Engineer: The target is a GPP34 family phosphoprotein from Rhodococcus rhodnii: MAATPTLAEDLLLLLFDPRSGTIAGEGTLFYTLGGAILAELARSGKVTVEGRRVATADTTPPADPFLAEQWERIGARPRSVQTVIAEVGPRLRAPVLDRLVERGDIRLTAISRG

The starting binder is this nanobody: QVQLVESGGGSVQPGGSLRLSCVVSGYTLKLIFAGWFRQVPGKGLEWVSGILTIILFEYYADSVKGRFTISQDNAKNTVYLQMNSLKPEDTAMYYCAAPLLNSETDGGKPYWGKGTQVTVSS

Predicted starting complex, target first:
């Protein structure tokens, strides 16, 4: 059974240009990926968002190990959405790309022009 | 079946304004993310703006910050891009995209609209 892609994977795939192997909007990528993680966790009830502040809401981590790692980093103490995105987002580019390659959503030829 | 339909494009002189709409149909859950992208023929896709509705977060590419405003009307299942102070370099095909986390999707890829052309010329 194929795993459902995370929101972060879907968004990075949208931005990926297979002809050049580049990512559109590279300068804002941490907002996109960090925000995607928070939004997905909020939608699944793993974090609460109140007044632009976010905190973990559930003692059961997400089943996806990648999401669970980010959930752990957010923590139970409420913090601003902007602060959490700034902490989580910059670390996401490489692992999200790796997941897209591993799942076959990006081909080796799409990364390499040759 | 889920569809995204952009509208509101057209031709306008520099300094003008346009409001793009993206109507999402066949989907009854709130959008988690909606975004606007643009592409000039022969160039790569450029991120323009995004909205992450559950966390109340809007953000913009530097090239449009202060001129463009993204918003969402959940009652109409519609995302908007208000484009003010338009410049010739804003000329592009504009697309909206909205991944759907709680529905089964073919291959897990986000949904795209067909695009709406914006042309800014003297």
């Amino acid at each position: 059974m194929a795993a459902t892609p995370t929101l972060a994977e879907d968004l990075l795939l949208l931005l990926f240009d297979p002809r050049s192997g580049t990512i559109a909007g590279e300068g804002t990528l941490f907002y996109t990926l960090g925000g995607a993680i928070l939004a997905e966790l909020a939608r699944s009830g793993k974090v609460t968002v109140e007044g632009r502040r976010v905190a973990t809401a559930d003692t059961t981590p997400p089943a996806d190990p990648f999401l669970a790692e980010q959930w752990e980093r957010i923590g139970a103490r409420p913090r601003s959405v902007q602060t959490v995105i700034a902490e989580v987002g910059p670390r996401l580019r490489a692992p999200v790309l790796d997941r897209l390659v591993e799942r076959g959503d990006i081909r080796l030829t799409a990364i390499s022009r040759g | 079946q889920v569809q995204l339909v952009e509208s509101g494009g057209g031709s306008v002189q520099p300094g003008g304004s346009l409001r793009l709409s993206c109507v999402v149909s066949g989907y009854t859950l709130k959008l988690i993310f909606a975004g606007w992208f643009r592409q000039v023929p022969g160039k790569g896709l450029e991120w323009v703006s995004g909205i992450l509705t559950i966390i109340l977060f809007e953000y913009y590419a530097d090239s449009v910050k202060g001129r463009f405003t993204i918003s969402q009307d959940n009652a109409k299942n519609t995302v908007y891009l208000q484009m003010n102070s338009l410049k010739p370099e804003d000329t592009a095909m504009y697309y909206c995209a909205a991944p759907l986390l709680n529905s089964e999707t073919d291959g897990g890829k986000p949904y795209w609209g067909k695009g709406t052309q914006v042309t800014v010329s003297s």

Where do they meet?

Analyst: The site is mostly helical. The binder's CDR2 lies against target Tyr31, Gly35 and Ala39, near Arg43 and Arg52, while its framework and CDR3 cover target Asp10, Leu11, Leu14 and Leu15. Numbering is sequential along each chain, with no antibody scheme. All structures and outcomes here are computed predictions, and binding has not been measured.

Engineer: What does Ile54Trp + Lys109Arg do to the binder?

Analyst: Predicted binding is reduced. In CDR2, Ile54 touches target Ala42 and Arg43, whereas tryptophan lies against Leu38, Ala39 and Ala42. Losing target Arg43 may matter, though the CDR3 replacement at 109, which has no stable contact either way, could contribute.

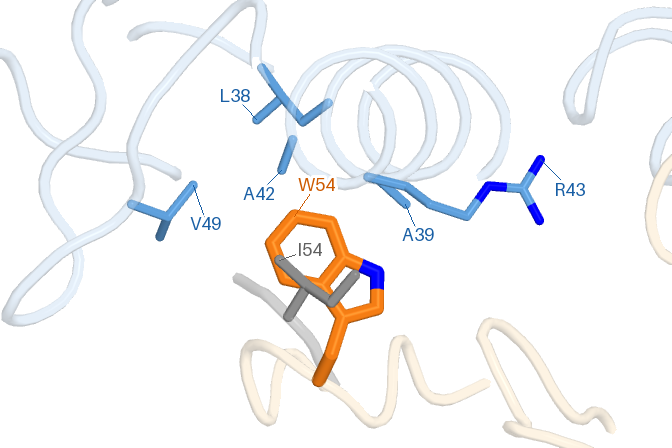
Ile54Trp, with the old side chain gray, the new one orange, and target Leu38, Ala39, Ala42, Arg43 and Val49 blue. Dashes in these pictures mark polar contacts in a single prediction; the text goes by what most predictions agree on, which may be fewer bonds.

Engineer: And Ile55Arg + Leu56Phe?

Analyst: That pair is predicted to destabilize the complex greatly. In CDR2, Ile55 sits among target Gly35, Leu38, Ala39 and Val49, and Leu56 meets target Arg52 through packing and a backbone hydrogen bond. The candidate cannot be placed reliably, but a charge probably suits that nonpolar patch poorly.

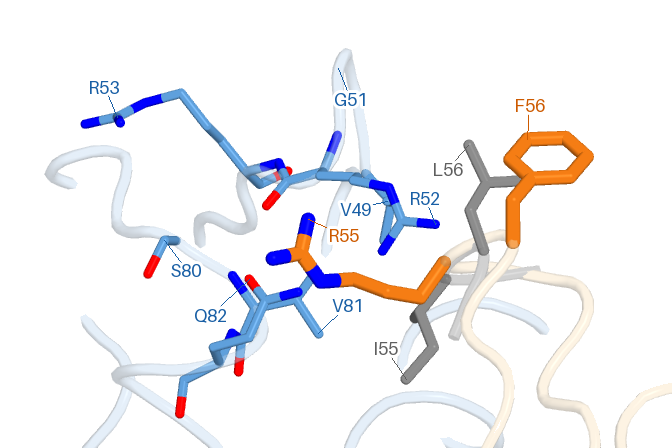
Ile55Arg + Leu56Phe, overlaid on the earlier pose, near target Val49, Arg52 and Val81.

Engineer: What about Ile55Tyr + Phe57Met?

Analyst: Predicted binding is sharply reduced, with no dependable pose. Binder Phe57 normally rests against target Tyr31, Gln82 and Ile85. Methionine may cover them less well, or tyrosine may crowd the space that binder Ile55 fills.

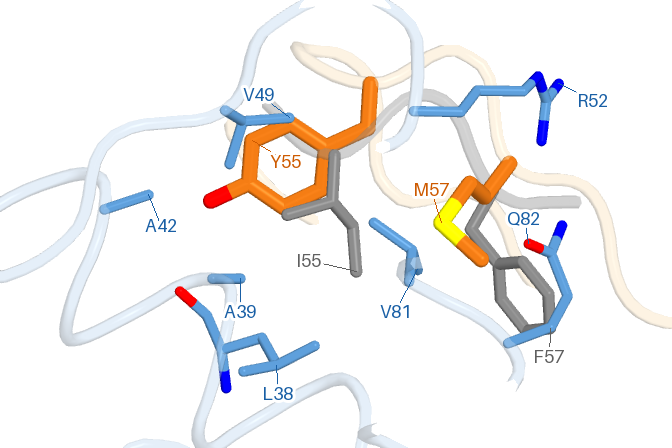
Ile55Tyr + Phe57Met, overlaid on the earlier pose, near target Leu38, Val49 and Gln82.

Engineer: How does Phe57Tyr + Asn102Tyr fare?

Analyst: It is predicted to destabilize the complex. Binder Tyr57 keeps only target Tyr31, and binder Leu101 leaves target Leu7. Position 102 in CDR3 has no lasting contact before or after, so the added hydroxyl at 57 is a plausible but unproven cause.

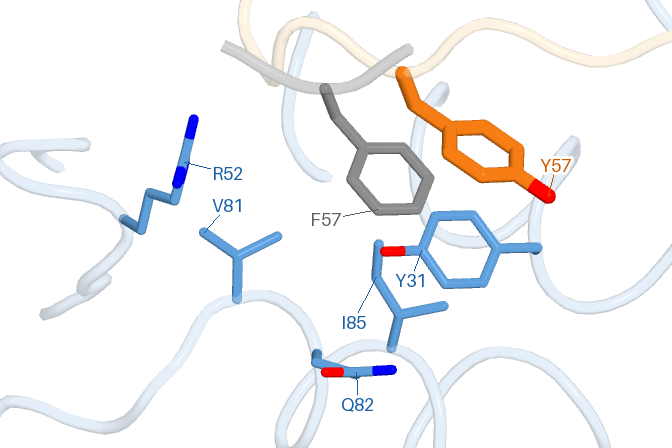
Phe57Tyr beside target Tyr31, Gln82 and Ile85.

Engineer: What happens with Ile55Tyr + Pro110Arg?

Analyst: Predicted binding is much reduced, and the binder's placement becomes uncertain. Alongside Ile55, this replaces CDR3's Pro110, which lies on target Leu14. Bulk at one nonpolar contact or charge at the other could be responsible.

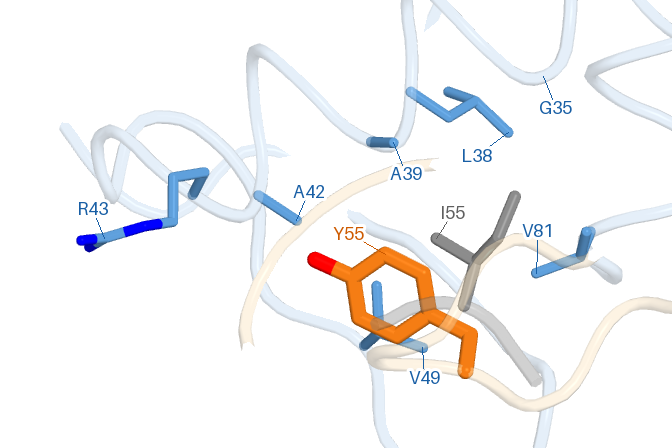
Ile55Tyr, overlaid on the earlier pose, among target Gly35, Leu38, Ala39 and Val49.

Engineer: And Lys30Arg + Gly108Arg?

Analyst: Predicted binding is improved, making this the running best. In CDR3, Gly108 only grazes target Asp10. Arginine forms a salt bridge with that carboxylate, rests against target Pro5 and hydrogen bonds to its backbone. Binder Ile54 also gains target Ala39, and binder Phe57 gains Val81. Position 30 in CDR1 holds no stable contact either way, so Arg108 seems the likelier contributor, but the two are not separated and both carry forward.

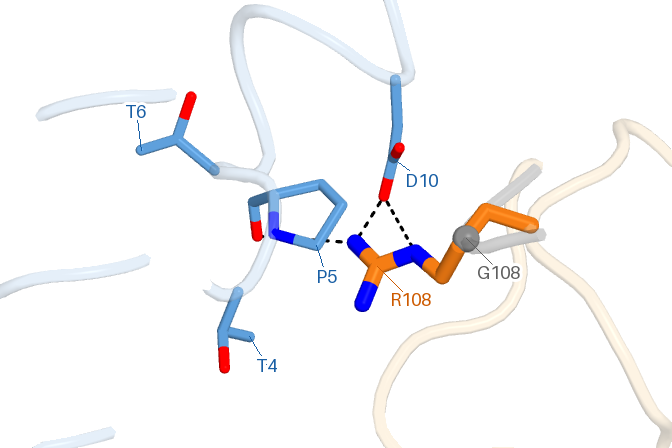
Gly108Arg beside target Thr4, Pro5, Thr6 and Asp10.

Engineer: From there, what does Leu52Glu + Tyr59Arg do?

Analyst: It is predicted to destabilize the complex severely, leaving no trustworthy pose. In CDR2, Leu52 covers target Gly35, while Tyr59 lies against target Tyr31 and Thr32 and hydrogen bonds to the latter. Burying charges on this uncharged helix face is probably costly.

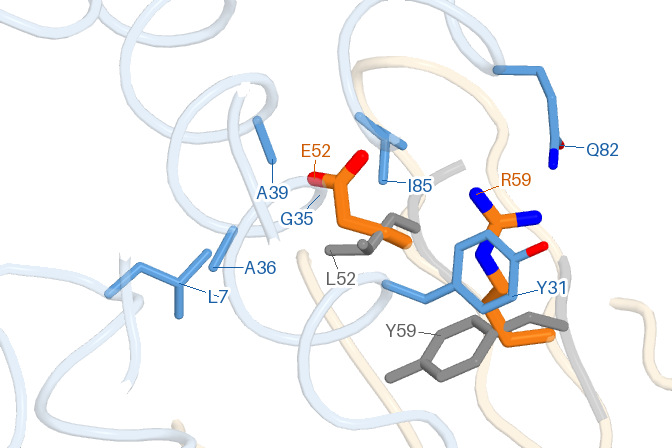
Leu52Glu + Tyr59Arg, overlaid on the earlier pose, near target Tyr31, Gly35 and Ala39.

Engineer: What about Phe57Leu alone?

Analyst: Predicted binding is essentially unchanged, and the running best keeps Phe57. Leucine retains target Tyr31 and Ile85 but misses Val81, and binder Leu101 loses target Leu7. An aromatic ring appears dispensable if a hydrophobic side chain still spans those first two residues.

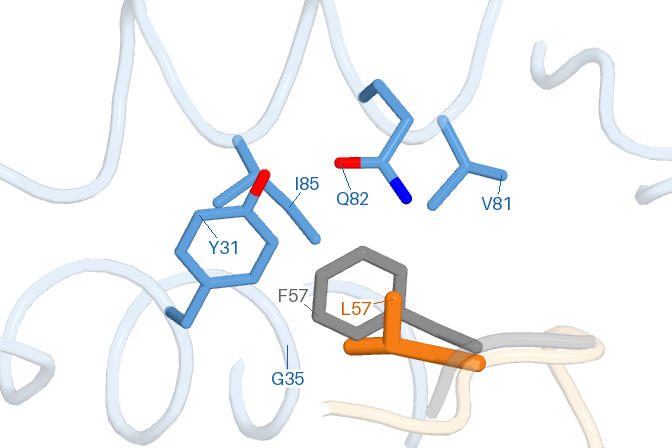
Phe57Leu beside target Tyr31, Val81 and Ile85.

Engineer: And Ile54Glu?

Analyst: This replacement is predicted to stabilize the complex and joins the running best. Glutamate gives up target Ala42 but still touches Ala39 and Arg43, adding a salt bridge to the arginine, which likely explains the gain. Binder Arg30 also gains a backbone hydrogen bond with target Arg43, and binder Ile32 and Leu52 reach Ala39, although binder Leu101 loses Leu7.

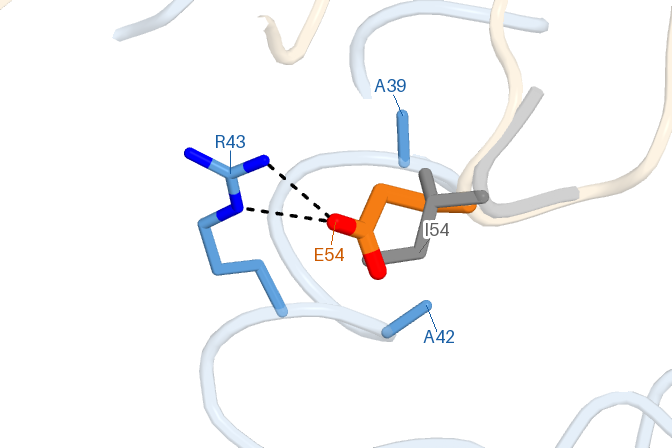
Ile54Glu beside target Ala39, Ala42 and Arg43.

Engineer: How does Tyr59Asn compare?

Analyst: Predicted binding is greatly reduced. Asparagine only brushes target Thr28 and Thr32, losing the tyrosine's packing against Tyr31 and its hydrogen bond to Thr32. Binder Ile32 and Leu52 also lose target Ala39. A short polar group apparently cannot replace the ring's reach and surface.

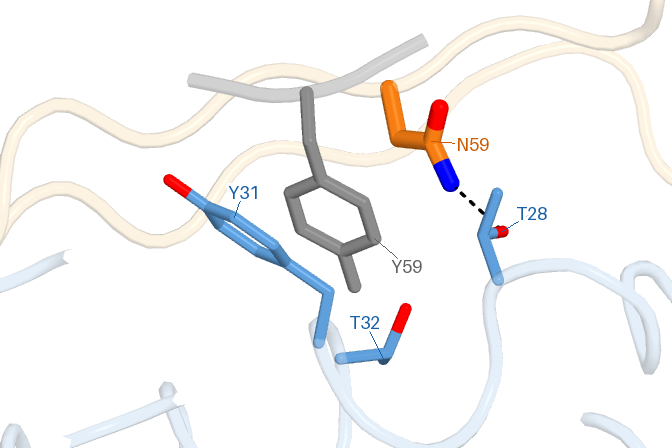
Tyr59Asn beside target Thr28, Tyr31 and Thr32.

Engineer: What comes of Ile32Val + Phe57Val?

Analyst: The complex is predicted to be far less stable. In CDR1, Val32 keeps target Leu7 and Arg43 but loses Ala39. Binder Val57 keeps target Tyr31 but loses Val81 and Ile85. Both side chains shrink, so thinner packing at either could account for it.

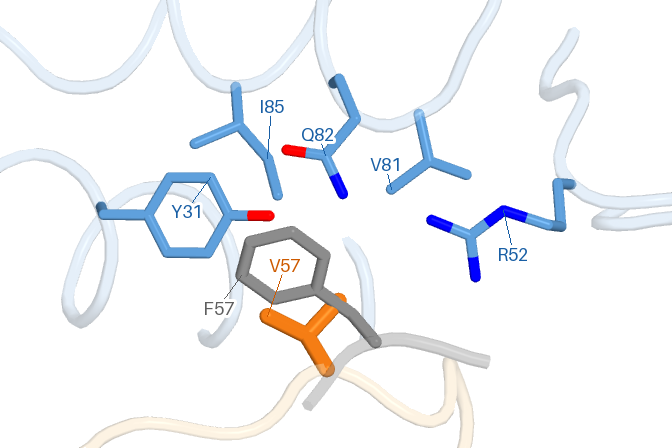
Phe57Val beside target Tyr31, Val81 and Ile85.

Engineer: And Arg30Trp + Phe33Gln?

Analyst: Predicted binding is strongly reduced, and the new contacts cannot be read with confidence. In CDR1, Arg30 has a backbone hydrogen bond with target Arg43, despite their like charges, and Phe33 covers target Leu11. Polar glutamine may suit that leucine poorly, though the bulky tryptophan could also interfere.

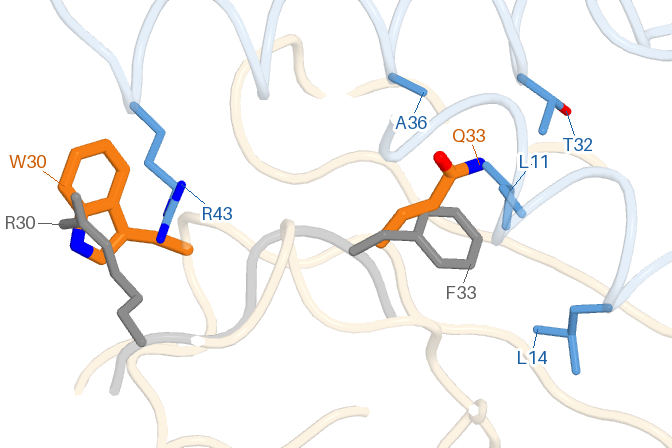
Arg30Trp + Phe33Gln near target Leu11, Leu14 and Arg43.

Engineer: What does Ala97Tyr + Arg108Leu do?

Analyst: It is predicted to destabilize the complex greatly. In CDR3, Tyr97 adds target Leu11 to alanine's contact with Leu14, but binder Leu108 exchanges the bonds to target Pro5 and Asp10 for contact with Leu7. The binder also shifts, perhaps through added bulk, the missing salt bridge or both.

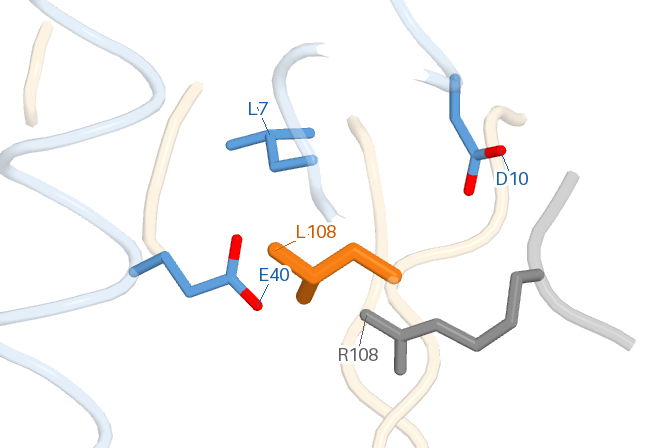
Arg108Leu near target Leu7, Asp10 and Glu40, with the old binder overlaid on the candidate's pose.

Engineer: How about Ile55Tyr + Phe57Lys?

Analyst: Predicted binding is heavily reduced, and no reliable pose emerges. Binder Ile55 and Phe57 cover adjoining, largely nonpolar patches that share target Val81. Every candidate with Tyr55 so far fares badly, suggesting crowding, though each carries a second replacement, here a charged one.

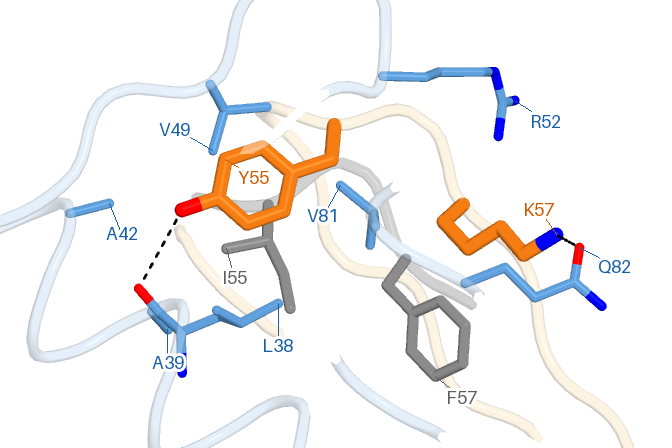
Ile55Tyr + Phe57Lys near target Leu38, Val49, Arg52 and Val81.

Engineer: And Ile55Val by itself?

Analyst: Predicted binding is greatly reduced. Isoleucine touches target Gly35, Leu38, Ala39, Val49 and Val81, while valine, one carbon smaller, keeps only Val49. Even the salt bridge from binder Arg108 to target Asp10 disappears, suggesting that a close fit here helps seat the whole binder.

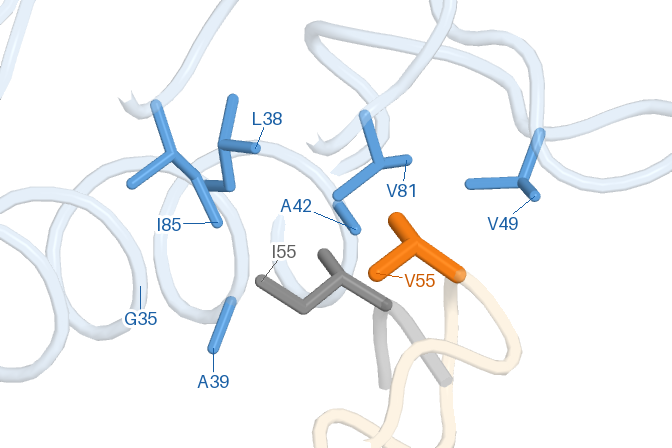
Ile55Val among target Gly35, Leu38, Ala39, Val49 and Val81.

Engineer: What happens with Leu31Tyr + Arg108Leu?

Analyst: A large destabilization is predicted. In CDR1, position 31 trades a backbone hydrogen bond with target Arg43 for packing against Ala42 and Val49. Binder Leu108 leaves target Pro5 and Asp10 for Leu7, Glu40 and Arg43. Both Leu108 candidates shift the pose, which fits an anchoring role for arginine without isolating it.

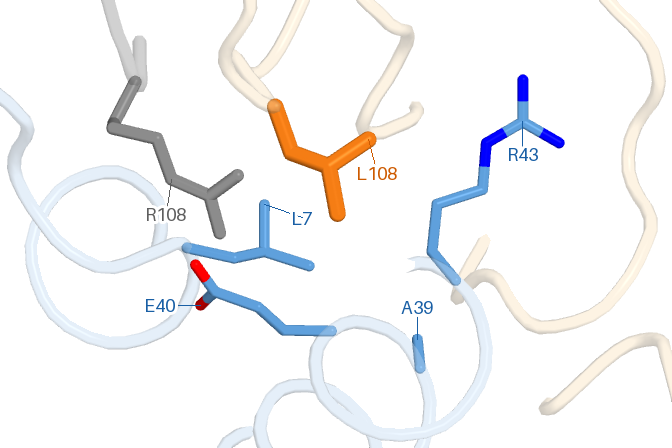
Arg108Leu near target Leu7, Glu40 and Arg43, with the old binder overlaid on the candidate's pose.

Engineer: What about Glu54Ala?

Analyst: Predicted binding is reduced. Alanine keeps target Ala39 but loses both the packing and the salt bridge with Arg43, and some neighbouring contacts go too. This supports the inference that glutamate's reach and charge are useful here.

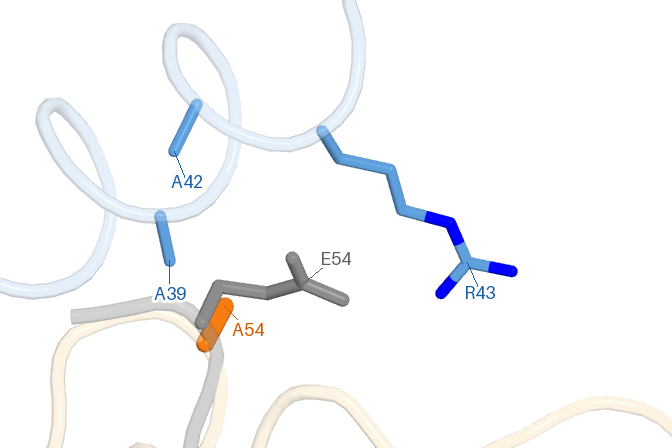
Glu54Ala beside target Ala39, Ala42 and Arg43.

Engineer: And Ile32Glu + Leu56Asp?

Analyst: The pair is predicted to stabilize the complex, and both enter the running best. Binder Glu32 loses target Ala39, keeps Leu7 and Arg43, and forms a salt bridge with Arg43, while binder Glu54 loses its own. Binder Asp56 only skims target Arg52, without leucine's packing or backbone hydrogen bond. Elsewhere, binder Phe37, Pro99 and Arg108 gain target Ala24, Leu14 and Leu7, respectively. Negative charge near two target arginines may help, but these mixed changes do not clearly explain the gain.

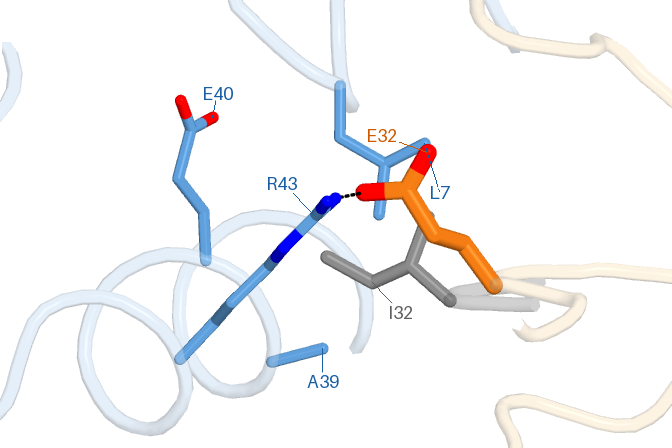
Ile32Glu beside target Leu7, Ala39, Glu40 and Arg43.

Engineer: Which design is best overall?

Analyst: The one carrying Lys30Arg + Ile32Glu + Ile54Glu + Leu56Asp + Gly108Arg, which has a confidently modelled interface and much improved predicted binding over the start: QVQLVESGGGSVQPGGSLRLSCVVSGYTLRLEFAGWFRQVPGKGLEWVSGILTEIDFEYYADSVKGRFTISQDNAKNTVYLQMNSLKPEDTAMYYCAAPLLNSETDGRKPYWGKGTQVTVSS

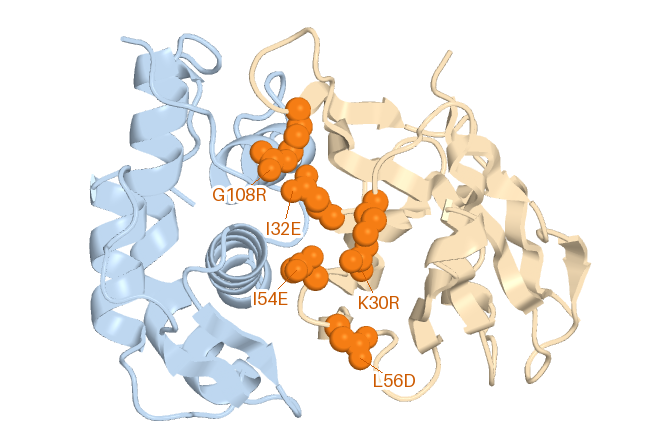
The whole final complex, with the target pale blue, the binder pale orange and side chains that differ from the start as orange spheres.

Engineer: What does this target want from a binder?

Analyst: The predictions favor a closely fitted hydrophobic centre with complementary charges around it. In the binder, single replacements point to isoleucine at 55, filling the patch around target Leu38 and Val49, and tyrosine at 59, against target Tyr31 and Thr32. Position 57 accepts phenylalanine or leucine. Binder Phe33, Phe37, Ala97, Pro110 and Trp112 cover the patch of target Leu11, Leu14 and Leu15, though their individual importance is unresolved.

Around that centre, the predictions favor glutamate near target Arg43, at binder position 54 and possibly 32, and probably arginine at 108 facing target Asp10. They disfavor shortening 55 or 59 and, on the less certain evidence of paired replacements, adding bulk or charge to the nonpolar contacts or exchanging Arg108 for leucine.